Interviewer: The target is YchJ, a UPF0225 protein from Nitrosophilus labii, or possibly one domain of it: MAPDALTLMKSRYCAYATGKVHYIIKTTHPDNSDYTEDTKRWKEDIALFCKNTDFLKLTVLQFIDGKEEAYVTFSAILSSGELKEKSRFLKKDGKWLYVDGEFN

The starting nanobody, numbered sequentially along its chain, is: QVQLQESGGGLVQPGGSLRLSCAASGSAPLINIMGWYRQAPGKQREQVATITYGGSTDYADSVKGRFTISRDNAKNTVYLQMNSLKPEDTAVYYCNAKYIVGGFNLRDSWGQGTQVTVSS

Folding the sequences together gives this model.
């Protein structure tokens, strides 16, 4: 259980880099637009992404902590290019979960 | 949101060829996987071919050796070269793109479809 949103974001990055598909699903907030109870396809999609992508570098640019809502802005260097994102996290039942993000 | 525009469908005789194209536009940082799916009347949509950003491909058994998928990453465009067409290839062909949105989540976008009809 991640103690804050920054730790959660880093753990999700590592999970993608090592193909830990169940962890990605477990740490996704129900308000995420891709959330689904039918996890078979969701797992297959995550697994396909992980298999075909190398995760090369993660740089945290900003962390805005909060009691129930938090934001982490990062840059990730992938085999397919650079992804910059401001990620939003919400606390649900004492657990930080990923909700959504915006691109830069 | 990624928008997809298909082209290249039509009527062709058995044994003929068609080339489908699908261009992606809109706001997404990375389009990781593009592909083609098809749906014949009364049947479920099925995968035909997919291709990753790095060029790895996957094909349905029914089209192996006859269809070739390729992509142009600079244009965000995927192509399906369809050779030795058979009546059972008749279907609406849909383009699909899987792209990263927040937190490395994949999202699907689908085209509106293009009709391919293989008939004498």
């Amino acid at each position: 259980m991640a103690p804050d949103a920054l730790t959660l974001m880093k753990s999700r990055y590592c999970a993608y880099a090592t193909g830990k598909v169940h962890y990605i699903i477990k740490t996704t907030h129900p308000d995420n637009s891709d959330y689904t109870e039918d996890t078979k396809r969701w797992k297959e999609d995550i697994a396909l992404f992980c298999k075909n992508t190398d995760f090369l570098k993660l740089t945290v640019l900003q962390f805005i902590d909060g009691k129930e809502e938090a934001y982490v802005t990062f840059s990730a260097i992938l085999s397919s290019g650079e992804l910059k994102e401001k990620s939003r996290f919400l606390k649900k039942d004492g657990k930080w979960l990923y909700v959504d993000g915006e691109f830069n | 949101q990624v928008q997809l525009q298909e082209s290249g469908g039509g009527l062709v005789q058995p044994g003929g060829s068609l080339r489908l194209s699908c261009a992606a536009s809109g706001s997404a940082p990375l389009i990781n996987i593009m592909g083609w799916y098809r749906q014949a009347p009364g049947k479920q949509r099925e995968q035909v071919a997919t291709i990753t950003y790095g060029g790895s491909t996957d094909y349905a058994d029914s089209v192996k050796g006859r269809f070739t998928i390729s992509r142009d990453n600079a244009k965000n465009t995927v192509y399906l070269q369809m050779n030795s067409l058979k009546p059972e290839d008749t279907a609406v062909y849909y383009c699909n793109a899987k792209y990263i949105v927040g937190g490395f989540n994949l999202r699907d976008s689908w085209g509106q479809g293009t009709q391919v009809t293989v008939s004498s």

What surface does it cover?

Designer: A patch of helices, strands and loops, where the target's Tyr16, Phe49 and Leu83 offer hydrophobic surface near the charged Asp34, Arg41 and Asp45. The structures, and every verdict on whether binding rises, falls or holds, come from computation rather than measurement.

Interviewer: What does F104E do in CDR3?

Designer: Predicted binding is weaker. The binder's Phe104 nestles in a largely aromatic pocket that includes the target's Tyr13, Tyr16, Phe49 and Phe74. Glutamate replaces that ring with a charge, which is costly to bury, and the variant has no reliable placement.

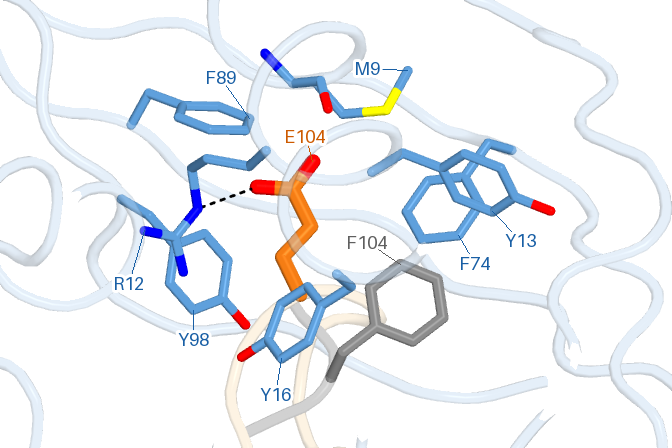
F104E, old side chain gray and new orange, with target residues including Arg12, Tyr16 and Phe74 in blue. Only one of the repeated predictions is pictured each time, with dashes for its possible hydrogen bonds; a bond that most other predictions lack is treated as absent in the text.

Interviewer: What about A28V in CDR1 together with F104V?

Designer: This variant is expected to be a weaker binder. Ala28 has no consistent target contact to lose, whereas Phe104 has its pocket. With both changed, the binding arrangement is uncertain.

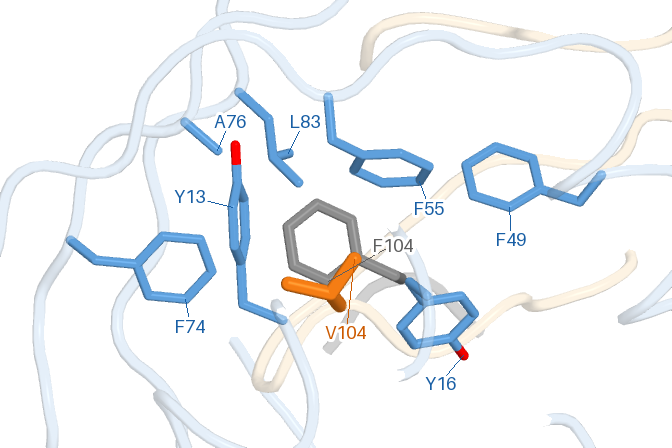
F104V with the target's Tyr13, Tyr16, Phe49 and Phe74.

Interviewer: And F104V alone?

Designer: Predicted binding is again weaker, with no dependable pose, so this mutation does harm without A28V. Valine is hydrophobic but probably too short to replace the ring.

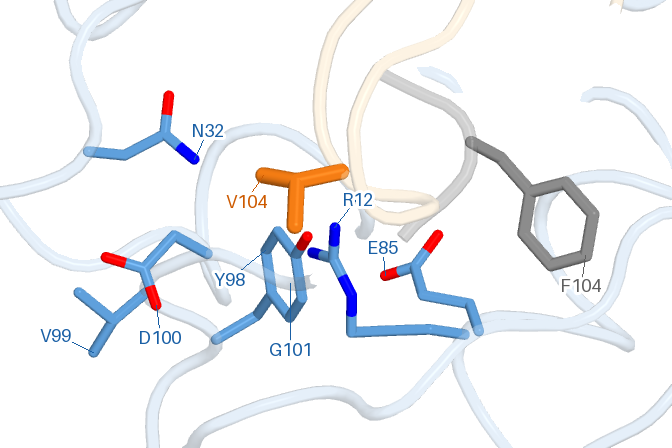
F104V, laid onto the earlier design's pose, with the target's Arg12, Glu85 and Tyr98.

Interviewer: How does K98Y in CDR3 fare?

Designer: Predicted binding is about the same. The lysine's salt bridge to the target's Asp45 gives way to a tyrosine hydrogen bond with Arg41, perhaps an even trade. The starting sequence remains the working design.

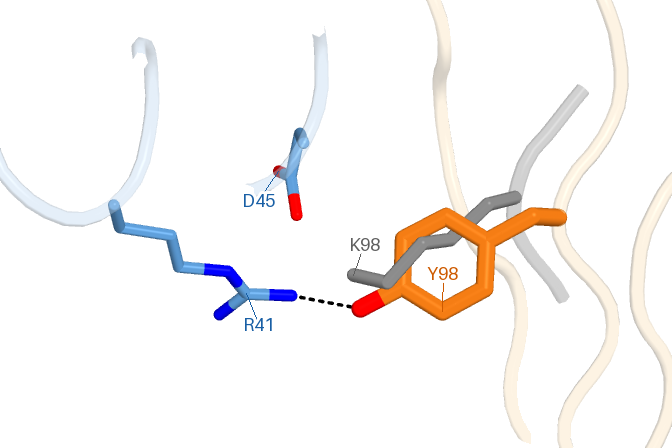
K98Y with the target's Arg41 and Asp45.

Interviewer: And G103S, in the same loop?

Designer: It leaves predicted binding essentially unchanged and is not kept. Serine retains glycine's backbone hydrogen bonds to the target's Tyr16 and Glu85, but rests against Tyr98 instead of bonding to it. Elsewhere, the binder's Asn105 gains a hydrogen bond while Lys98 loses its salt bridge.

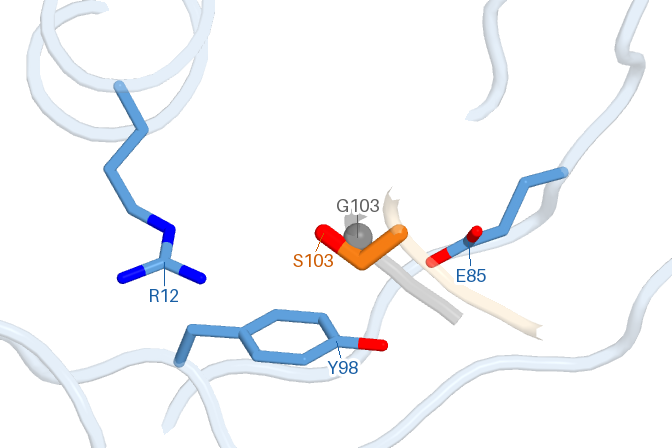
G103S with the target's Arg12, Glu85 and Tyr98.

Interviewer: What happens with K98L?

Designer: Predicted binding holds roughly steady, though the pose is doubtful. Leucine cannot form a salt bridge with the target's Asp45, so, like tyrosine, it suggests that pairing is dispensable. Lysine stays.

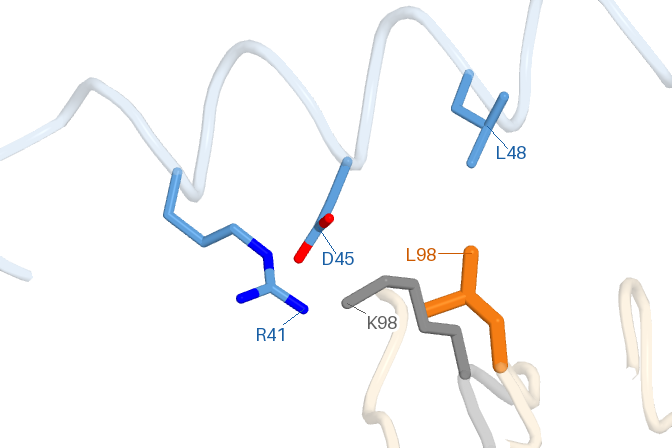
K98L with the target's Arg41, Asp45 and Leu48.

Interviewer: What about I33V in CDR1?

Designer: Predicted binding is stronger, and this becomes the working design. Isoleucine lies against the target's Leu48, while the smaller valine meets Asn52. The binder's Leu30 takes over from Pro29 against the target's Leu83, and Asn105 bonds to Asp34, although Lys98 loses its salt bridge. Less bulk may let the loops settle differently.

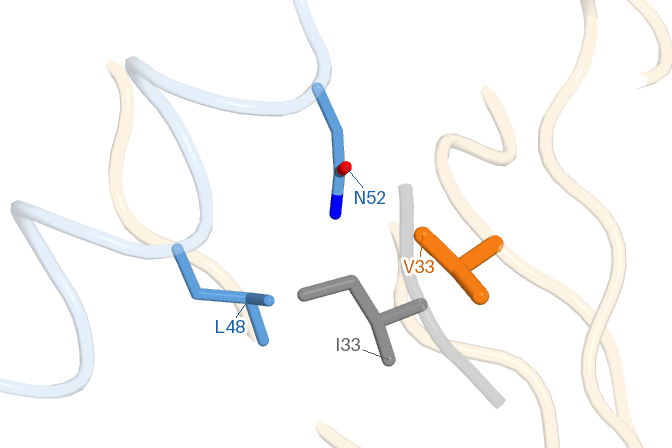
I33V with the target's Leu48 and Asn52.

Interviewer: With Val33 in place, what does F104E do?

Designer: It is expected to be a far weaker binder. Phe104 still occupies the aromatic pocket in the working design, and swapping it for glutamate leaves no trustworthy pose.

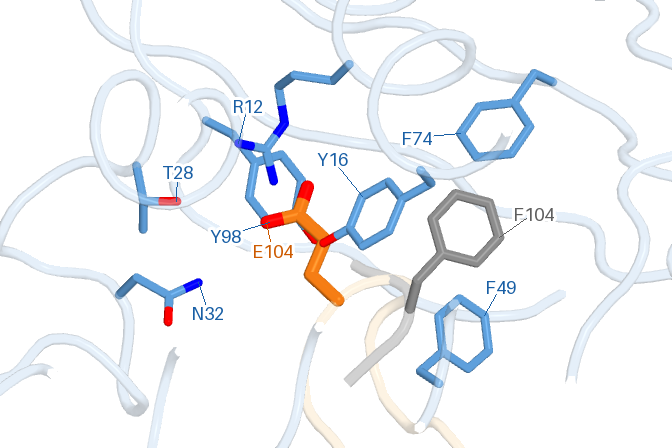
F104E, laid onto the earlier design's pose, with the target's Arg12, Tyr16 and Phe49.

Interviewer: And I100L in CDR3?

Designer: Predicted binding is weaker. The binder's Ile100 leans on the target's Phe49. Leucine is equally large but branches differently, so shape may matter, although the variant's placement is too uncertain to show how.

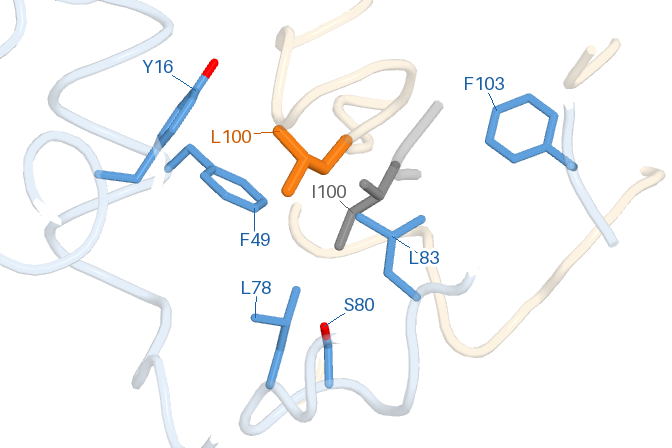
I100L with the target's Tyr16, Phe49 and Leu83.

Interviewer: How about F104S?

Designer: Predicted binding is much weaker, and the complex is poorly defined. A small, polar serine presumably leaves phenylalanine's pocket unfilled and offers little in return.

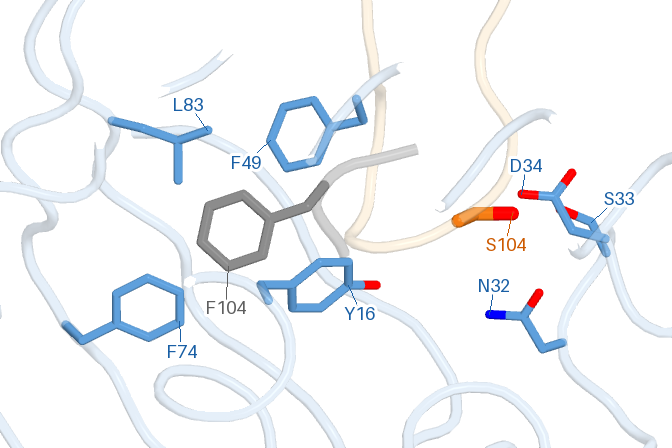
F104S, laid onto the earlier design's pose, with the target's Tyr16, Phe49 and Phe74.

Interviewer: What does N32Y do in CDR1?

Designer: This variant is expected to be a far stronger binder and becomes the working design. The asparagine's hydrogen bond to the target's Thr53 is replaced by tyrosine packing against Phe49, plausibly a good match of aromatic surfaces. CDR3 also rearranges its hydrogen bonds: Asn105 switches from the target's Asp34 to its Asn32 and Ser33, and Leu106's backbone takes up Asp34.

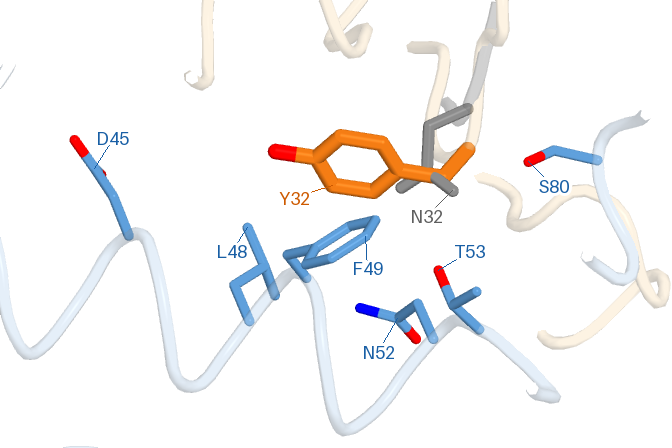
N32Y with the target's Leu48, Phe49 and Thr53.

Interviewer: And Y32L?

Designer: Predicted binding is weaker, so tyrosine stays. Leucine touches the target's Leu48 and Asn52 as well as Phe49, but those new CDR3 hydrogen bonds disappear. Touching more residues need not help, and the ring may support the neighboring loop in a way leucine cannot.

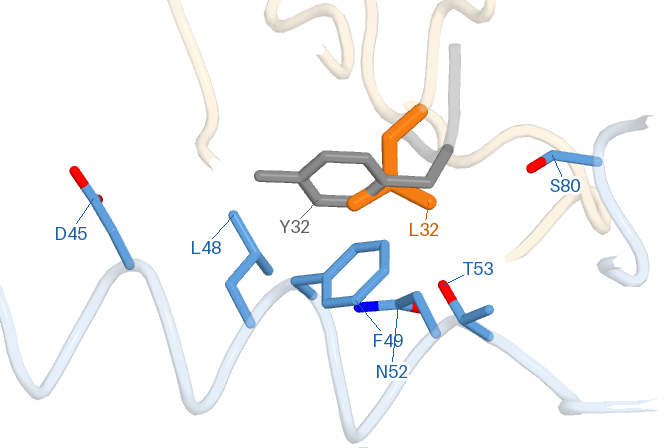
Y32L with the target's Leu48, Phe49 and Asn52.

Interviewer: What about I31L with V33S, both in CDR1?

Designer: There is no appreciable change in predicted binding, and neither is kept. Either side chain at 31 only grazes the target's Ser80, while serine at 33 brushes Asn52 more lightly than valine. That contact seems to matter little, though the mutations' separate effects are unknown.

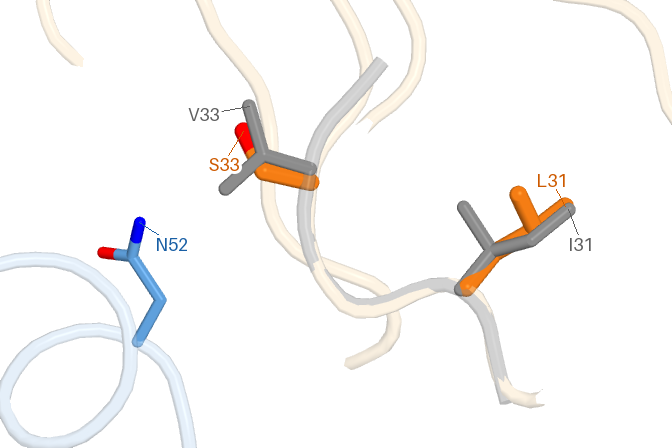
V33S and I31L with the target's Asn52.

Interviewer: And T52A in CDR2 combined with F104E?

Designer: Predicted binding is stronger, and both enter the working design. Alanine, like threonine, sits against the target's Asn52. Glutamate gives up phenylalanine's contacts with Phe49 and Leu83 for a salt bridge to the target's Arg12, a hydrogen bond to Tyr16 and contact with Tyr98, despite the like charge of Glu85 nearby. The binder's Gly103 adds hydrogen bonds to the target's Asn32 and Gly101.

F104E hurts predicted binding in the earlier designs, so context evidently matters. Perhaps Tyr32, now covering the target's Phe49, frees position 104 to seek polar partners. But T52A arrives at the same time, so neither mutation can take the credit alone.

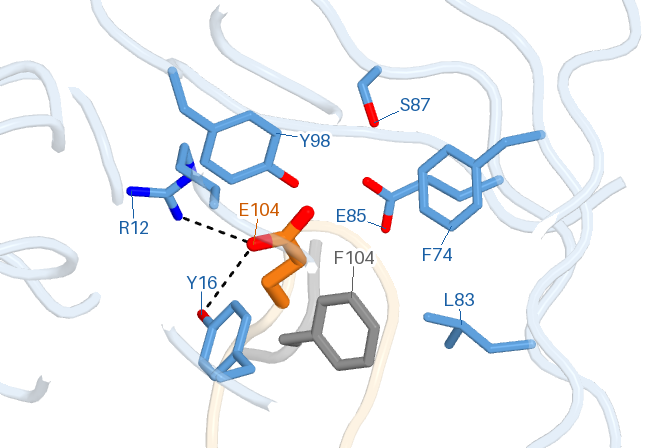
F104E with the target's Arg12, Tyr16, Glu85 and Tyr98.

Interviewer: What follows from Y32D?

Designer: It is expected to be a much weaker binder, with no convincing pose. Aspartate removes the ring lying against the target's Phe49 and puts a charge there, probably a poor partner for that hydrophobic surface.

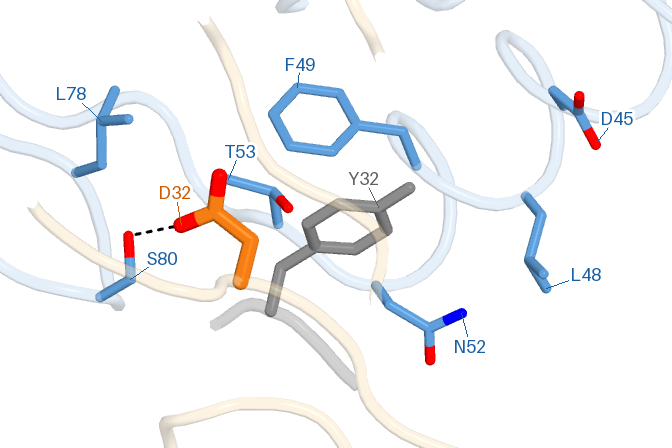
Y32D with the target's Asp45, Leu48 and Phe49.

Interviewer: And P29W in CDR1 with A52N in CDR2?

Designer: Predicted binding is much the same, so the working design stands. Tryptophan, like proline, only skims the target's Phe103, and also brushes Ser80 and Gly81. The new asparagine hydrogen bonds to the target's Asn52, but the binder's Leu30 and Gly103 lose contacts, so gains and losses may cancel.

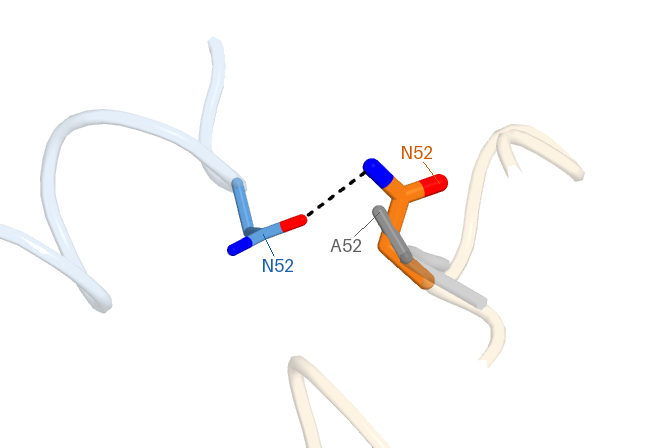
A52N with the target's Asn52.

Interviewer: Which design comes out best overall?

Designer: The one carrying N32Y, I33V, T52A and F104E. It has a confidently modelled interface and far stronger predicted binding than the start. Its sequence is: QVQLQESGGGLVQPGGSLRLSCAASGSAPLIYVMGWYRQAPGKQREQVATIAYGGSTDYADSVKGRFTISRDNAKNTVYLQMNSLKPEDTAVYYCNAKYIVGGENLRDSWGQGTQVTVSS

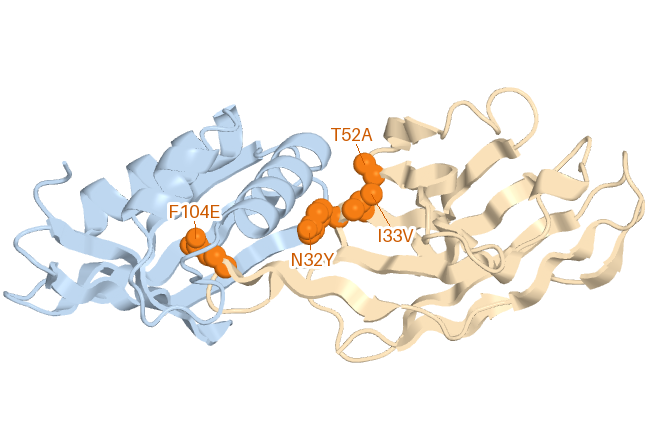
The whole final complex, target pale blue and binder pale orange, with side chains that differ from the start as orange spheres.

Interviewer: So what does this target want from a binder?

Designer: The predictions favor covering the target's Phe49 with an aromatic ring at binder position 32 and isoleucine at 100. They favor a small residue such as valine at 33, and retain the binder's Asn105, Leu106 and Arg107 as bonding partners for the target's loop around Ser33 and Asp34. Position 104 depends on its surroundings: phenylalanine suits the aromatic pocket, while glutamate paired with the target's Arg12 is favored only in the design that also has Tyr32 and Ala52. The changes tried at binder positions 29, 31, 98 and 103 make little difference. The predictions argue against leucine or aspartate at 32, leucine at 100, and shrinking Phe104 to valine or serine.